Interviewer: The target is a YCII-related domain-containing protein from Fulvivirgaceae, possibly one domain of it: MKEFITLAYPDGTHLGKLSTKEKQQHIDDVMAYLEDLDRQGKIKSAEPLADIGRQIIGKKGEITDGPFVETKETVAGFFHILAKDMEKAISIAKANPMFNLEEGGRLEVRPMGIINKI

The starting design is an 85-residue minibinder: GFLLDLLREAKREGMSHEEVMDRLRELMEEEGVPKLFAQKLKWTFSFLIKGDPSFYSYSEEDEESNEVAQILRALQEEWEEIKAQ

Structure prediction before any mutation:
């Protein structure tokens, strides 16, 4: 099994417009997704991320930090998944409940390095 | 329960997203919340903070009708059911 990180960039402009029932349903859908992957041994971790933070930019002798670049999407969460290959990782990613929302969003799937580093 | 207490504290103290999530983590540890339900609480609070402007406009006078409070009340009831098992 290979490791992949999936990075979720939902369209946040409409999250506040969901009804109470729709919010509850979306949360239930996320949990069902995580439980299904966990039962299959296909997920190592998943965490929501804050929409605020700092970035560190620079090179030798010239390192600065500051807020995120506000003109870009902010990653809202990650899913650290296990899959045989990229094709299977994409299949897992396509099932993410983010894609059940009317506004949807973007999800990146990136292979990770050697998982048994000591 | 502790979920509505956190909502009240967040409004009263003007807590940032990071502060709310840190406090949630502490409360879940104190309560002994199991892994899967802890995930549900983390995703719920993150979703509510980002997507619902009423999260910080909460008032105790409006608590019964507040959508955020309704969601957290339902989750608190679910936690009580889990504890009873």
């Amino acid at each position: 099994m290979k490791e992949f990180i999936t990075l979720a960039y939902p369209d946040g402009t409409h999250l506040g417009k969901l009804s109470t029932k729709e919010k509850q349903q979306h949360i239930d859908d996320v949990m069902a997704y995580l439980e299904d992957l966990d039962r299959q041994g296909k997920i190592k971790s998943a965490e929501p991320l804050a929409d605020i933070g700092r970035q560190i930019i620079g090179k030798k002798g010239e390192i600065t930090d500051g807020p995120f670049v506000e003109t870009k999407e902010t990653v809202a969460g990650f899913f650290h998944i296990l899959a045989k290959d990229m094709e299977k990782a994409i299949s897992i990613a396509k099932a993410n409940p983010m894609f059940n929302l009317e506004e949807g969003g973007r999800l990146e799937v990136r292979p990770m390095g050697i998982i048994n580093k000591i | 329960g502790f979920l509505l207490d956190l909502l009240r504290e967040a409004k009263r103290e003007g807590m940032s997203h990071e502060e709310v999530m840190d406090r949630l983590r502490e409360l879940m540890e104190e309560e002994g919340v199991p892994k899967l339900f802890a995930q549900k609480l983390k995703w719920t609070f993150s979703f509510l903070i980002k997507g619902d402007p009423s999260f910080y406009s909460y008032s105790e006078e409006d608590e019964e009708s507040n959508e955020v409070a309704q969601i957290l009340r339902a989750l608190q009831e679910e936690w009580e059911e889990i504890k009873a098992q």

Where do they meet?

Designer: The binder's third helix lies across a nonpolar patch that includes target Ile27, Val30, Met31, Pro48 and Phe79, bordered by the acidic Asp28, Glu35 and Glu47. Its fourth helix meets target Thr20, Lys23 and Gln24. Every structure and binding effect discussed here is computed, not measured.

Interviewer: Take the binder mutation Trp43Lys. Is predicted binding up, down or flat?

Designer: Down, by a lot. Trp43, on the third helix, rests against target Val30, Ala46, Glu47, Pro48 and Phe79. With lysine, the binder cannot be placed reliably. A flexible, charged side chain is probably a poor substitute for a broad ring on this largely nonpolar surface.

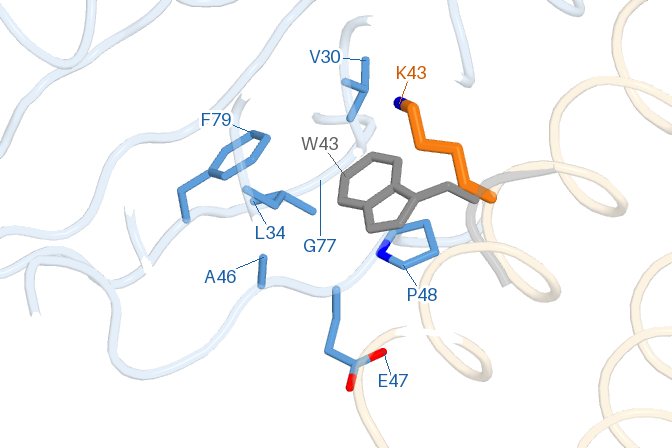
Trp43Lys, with the old side chain gray, the new one orange, and target residues including Val30, Pro48 and Phe79 blue. In every panel, a dashed line is a polar contact in that particular model; the text follows the consensus of the predictions, so the two can differ.

Interviewer: True or false: Glu67Arg boosts predicted affinity.

Designer: False, it falls. Glu67, on the fourth helix, hydrogen-bonds to target Thr20 and forms a salt bridge with target Lys23. The mutant's placement is uncertain, so blaming the charge reversal is an inference. The starting design remains the incumbent, our best so far.

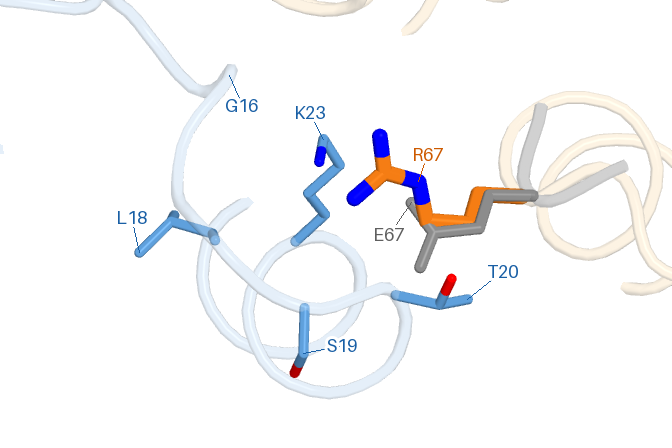
Glu67Arg beside target Thr20 and Lys23.

Interviewer: Compared with the incumbent, does His17Leu improve binding?

Designer: No, predicted binding is on a par. On the second helix, histidine touches target Ala50, whereas leucine touches target Ile52. That looks like an even trade of small contacts, and histidine stays.

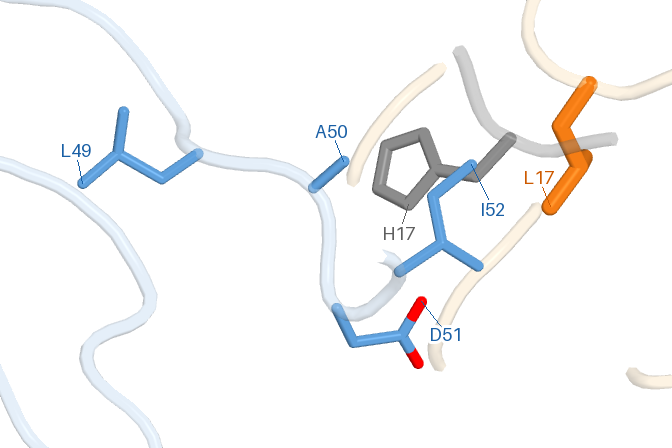
His17Leu near target Ala50 and Ile52.

Interviewer: Up, down or flat after Leu36Lys?

Designer: Predicted binding is up. Leu36, on the third helix, puts a nonpolar side chain against target Glu35. Lysine forms a salt bridge there, which plausibly suits this acidic edge better. Binder Phe47 also trades contact with target Lys23 for Val30. This mutant becomes the incumbent.

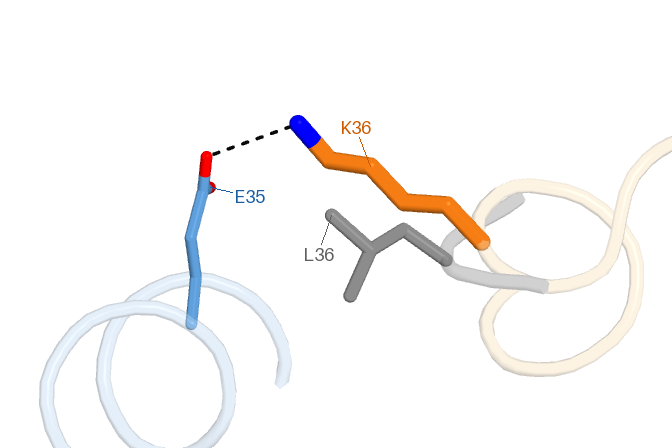
Leu36Lys beside target Glu35.

Interviewer: True or false: with Lys36 in place, Glu67Arg raises affinity.

Designer: False, computed affinity drops, and the mutation is left out. Glutamate's salt bridge with target Lys23 gives way to two positive charges close together, which supports repulsion as the explanation.

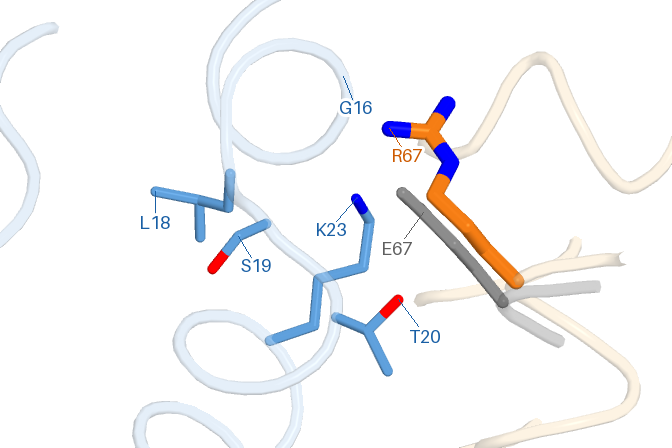
Glu67Arg with target Ser19, Thr20 and Lys23.

Interviewer: Does combining Ser46Pro, Asp52Glu, Glu67Arg and Ile71Ser improve on the incumbent?

Designer: No, predicted binding declines sharply, and the binder shifts. Position 46 loses target Pro48, position 67 loses its salt bridge, and position 71 lets go of target Thr20, Lys23 and Gln24. Loop position 52 has no stable contact in either model. Proline may also distort the third helix, but the blame cannot be apportioned.

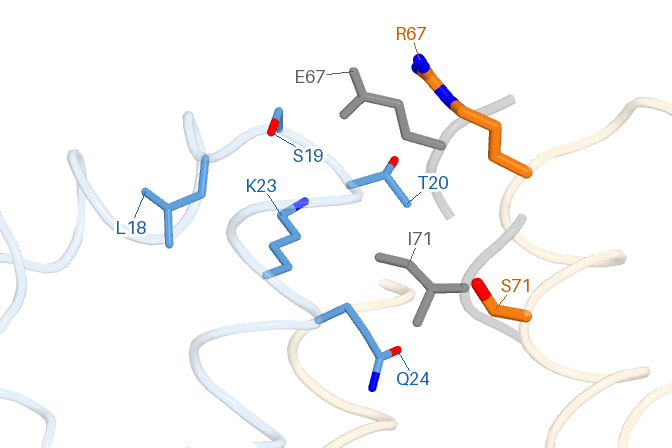
Glu67Arg and Ile71Ser near target Thr20, Lys23 and Gln24.

Interviewer: Which way does binding go with Gln39Tyr: up, down or flat?

Designer: Down, in the prediction. Gln39, on the third helix, leans on target Met31 and hydrogen-bonds to the backbone of target Ala46. Tyrosine only grazes that area, and binder Ile71 loses target Thr20. The rigid ring seems to fit poorly here.

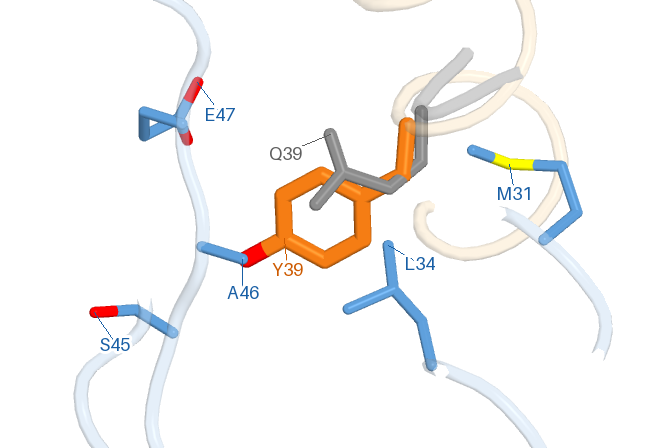
Gln39Tyr near target Met31, Ser45, Ala46 and Glu47.

Interviewer: True or false: Gly51Tyr strengthens binding.

Designer: True, predicted affinity rises greatly. Gly51, at the end of the third helix, has no lasting target contact, while tyrosine reaches target Gly12 and Leu15. Covering that extra surface probably explains the gain, although contacts also shuffle at binder Thr44 and Phe47. Tyr51 joins Lys36 in the incumbent.

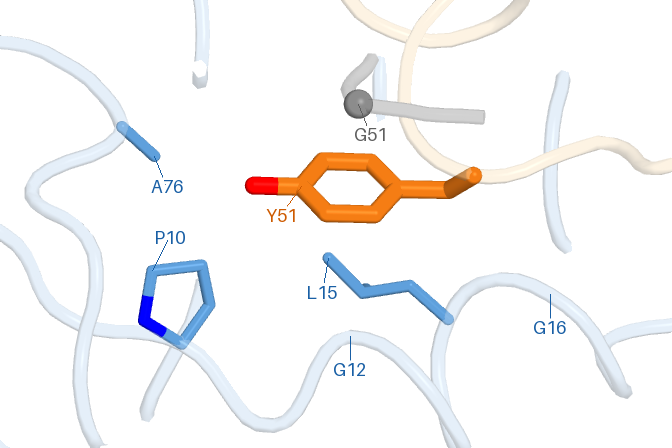
Gly51Tyr near target Gly12 and Leu15, with the old binder superimposed on the new pose.

Interviewer: Against that incumbent, is binding improved by His17Phe, Glu63Leu, Glu67Thr and Ala69Gly together?

Designer: Yes, modelled binding improves. Phe17 keeps target Ala50 and adds Leu49. Thr67 gives up the salt bridge but still touches target Lys23, and it hydrogen-bonds to target Thr20, as binder Gln70 now does. Positions 63 and 69 have no consistent target contact before or after. No single mutation can take the credit, and all four carry forward.

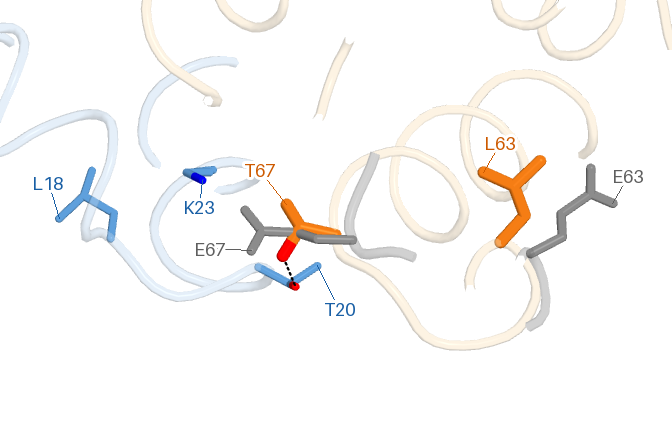
Glu67Thr and Glu63Leu with target Leu18, Thr20 and Lys23.

Interviewer: Gln39Arg: up, down or flat?

Designer: Flat, as computed. In this incumbent, Gln39 only brushes the target. Arginine lies along target Met31 and Leu34 and forms a salt bridge with Asp38. The added contacts don't explain the level result, and glutamine stays.

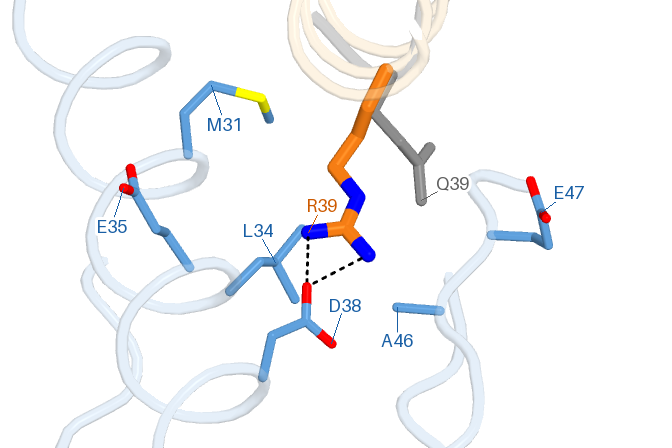
Gln39Arg near target Met31, Leu34 and Asp38.

Interviewer: True or false: Tyr51Trp increases affinity.

Designer: False, expected affinity stays level. Tryptophan retains target Gly12 and Leu15, adds Pro10 and Ala76, and hydrogen-bonds to Thr74, while binder Gln70 loses its hydrogen bond to target Thr20. Perhaps tyrosine already supplies most of what a ring can offer here. It is kept.

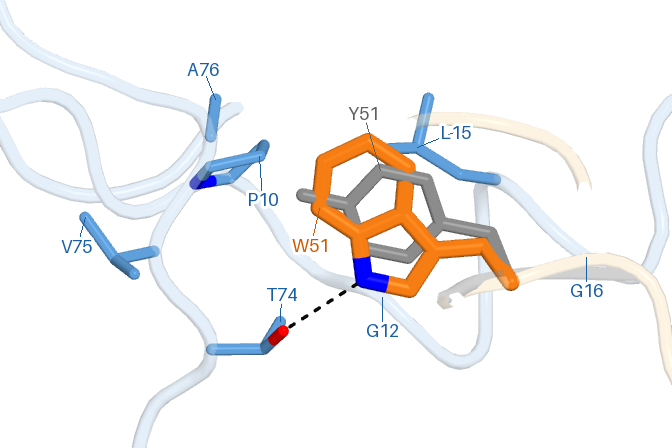
Tyr51Trp among target Pro10, Gly12, Leu15, Thr74 and Ala76.

Interviewer: Does a mutant with Phe47Tyr, Tyr51Gln, Gln70Arg and Ile71Thr bind better than the incumbent?

Designer: No, it is predicted to be far worse, with no dependable placement. In the incumbent, Phe47 nestles against target Leu15, Lys23, His26 and Ile27, Tyr51 covers target Gly12 and Leu15, and Gln70 and Ile71 meet the target helix bearing Thr20 and Gln24. Making them all more polar may undermine that packing, but their effects cannot be separated.

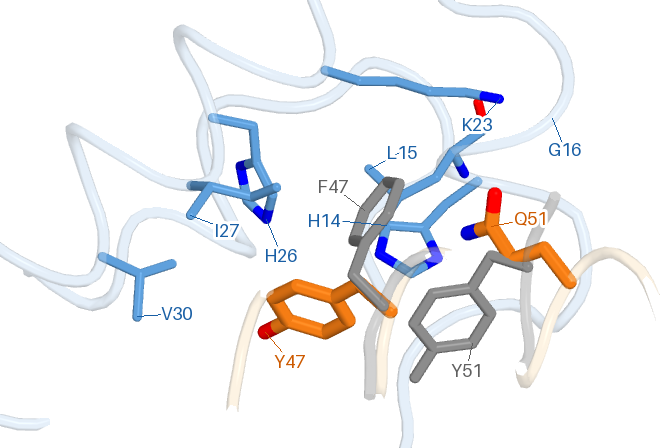
Tyr51Gln and Phe47Tyr with target Leu15, Lys23, His26 and Ile27.

Interviewer: Up, down or flat with Lys36Met, Gln39Leu, Asp52Glu and Thr67Glu?

Designer: Modelled binding is down. Met36 and Leu39 both touch target Leu34, and Glu52 and Glu67 both pair with target Lys23, as Asp52 did. However, the salt bridge to target Glu35 disappears, and binder Trp43 and Phe47 lose some packing. Those losses may outweigh the gains, even with a new bridge from binder Lys35 to target Asp38.

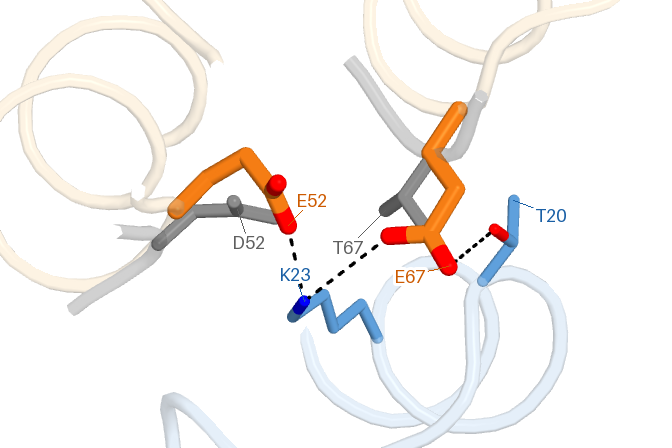
Thr67Glu and Asp52Glu near target Thr20 and Lys23.

Interviewer: True or false: Ala74Thr boosts affinity.

Designer: False, predicted affinity holds about steady. Either side chain on the fourth helix merely skims target Gln24, so there seems little for a hydroxyl to gain. Alanine stays.

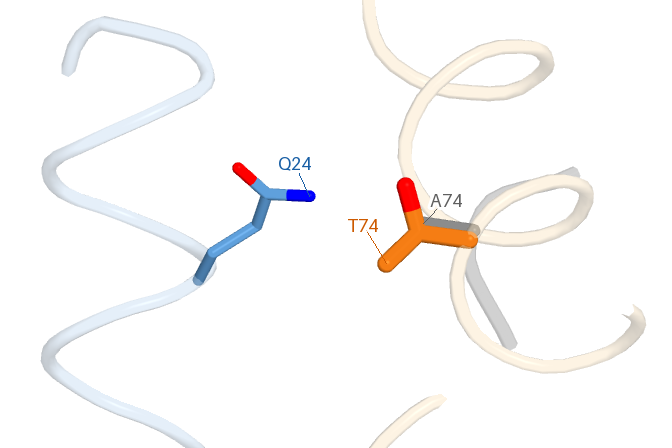
Ala74Thr near target Gln24.

Interviewer: Relative to the incumbent, do Lys40Ile, Lys42Arg, Lys50Leu and Thr67Asn together improve binding?

Designer: No, computed binding falls steeply. Arg42 preserves the salt bridge to target Glu47, and Asn67 still hydrogen-bonds to target Thr20. But Ile40 cannot pair with target Asp28, and Leu50 loses lysine's hydrogen bonds to the backbone of target Leu49, Val75 and Ala76. These third-helix losses are plausible causes, though neither is isolated.

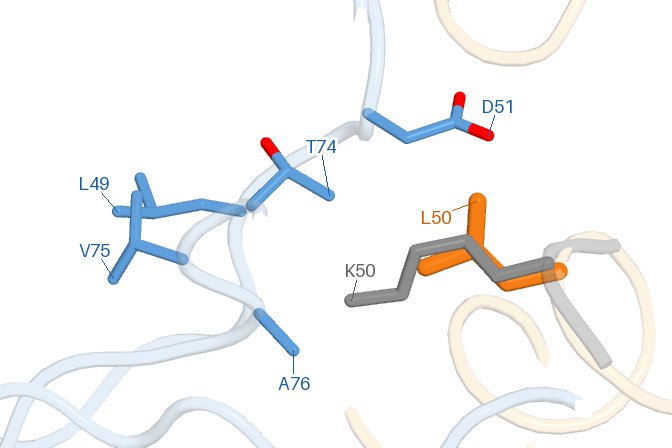
Lys50Leu among target Leu49, Asp51, Val75 and Ala76.

Interviewer: And Ile71Thr alone: up, down or flat?

Designer: Down, by prediction. Isoleucine sits against target Lys23 and Gln24. Threonine replaces that packing with a hydrogen bond to Gln24, and binder Gln70 loses its bond to target Thr20. Long polar side chains have nonpolar stems, and covering those appears to be worth more here.

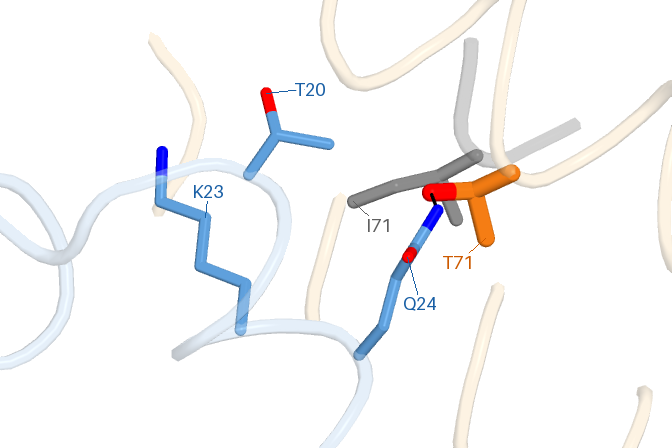
Ile71Thr beside target Thr20, Lys23 and Gln24.

Interviewer: True or false: Ala74Phe tightens binding.

Designer: False, modelled affinity is about the same. Even this large ring makes only glancing contact with target Gln24, as alanine does, suggesting that the position is peripheral. The incumbent stands.

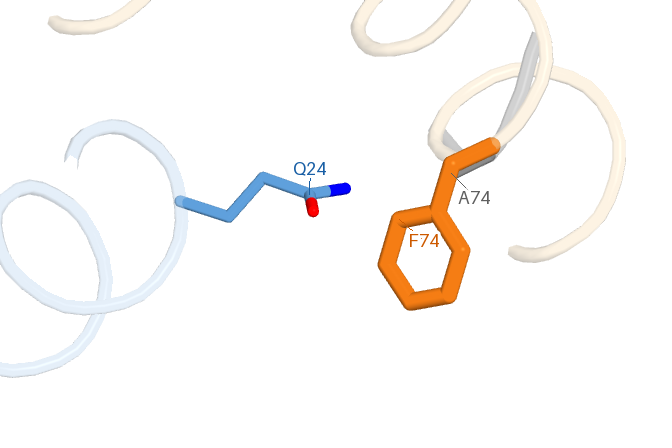
Ala74Phe near target Gln24.

Interviewer: Does Lys40Asp bind better than the incumbent?

Designer: No, predicted binding declines. Both side chains touch target Met31, but lysine's salt bridge with target Asp28 becomes a close pairing of negative charges, which probably repel. Binder Gln70 and Ile71 also lose contacts.

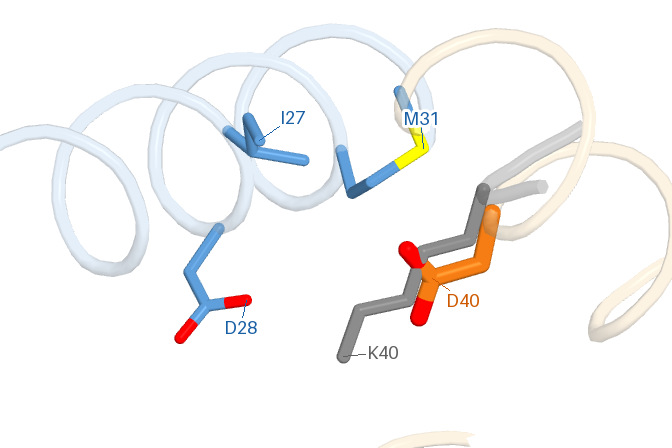
Lys40Asp beside target Ile27, Asp28 and Met31.

Interviewer: Which design is best overall?

Designer: The one carrying His17Phe, Leu36Lys, Gly51Tyr, Glu63Leu, Glu67Thr and Ala69Gly: GFLLDLLREAKREGMSFEEVMDRLRELMEEEGVPKKFAQKLKWTFSFLIKYDPSFYSYSEEDLESNTVGQILRALQEEWEEIKAQ

It is predicted to bind far better than the start, and its interface is modelled with confidence.

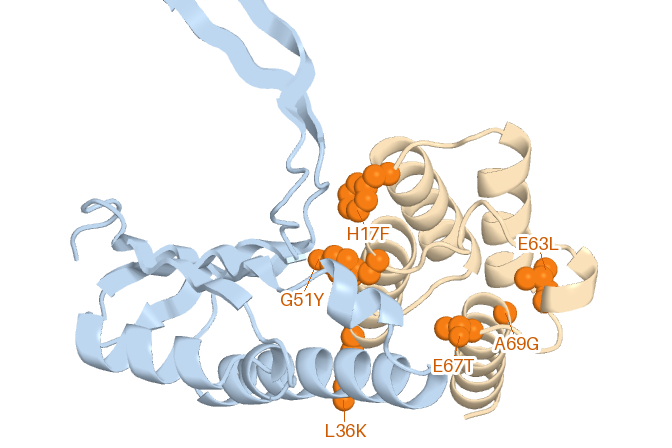
The final complex, with the target pale blue, the binder pale orange, and side chains that differ from the start as orange spheres.

Interviewer: What does this target want from a binder?

Designer: The predictions favor aromatic rings along the third helix: Trp43 on the patch around target Pro48 and Phe79, and tyrosine or tryptophan at 51 against target Gly12 and Leu15. Phe47 packs between those rings, though it is never changed alone.

Around that core, they favor Lys36 and Lys40 facing target Glu35 and Asp28. The models also pair a positive charge at 42 with target Glu47, and Lys50 with the target backbone, but those positions change only in combinations. On the fourth helix, they favor nonpolar Ile71 and accommodate a hydrogen-bonding residue such as threonine at 67.

They disfavor lysine at 43, arginine at 67, aspartate at 40, tyrosine at 39 and threonine at 71. Extra contacts alone are no guarantee, since Arg39 and Trp51 both touch more of the target without improving predicted binding.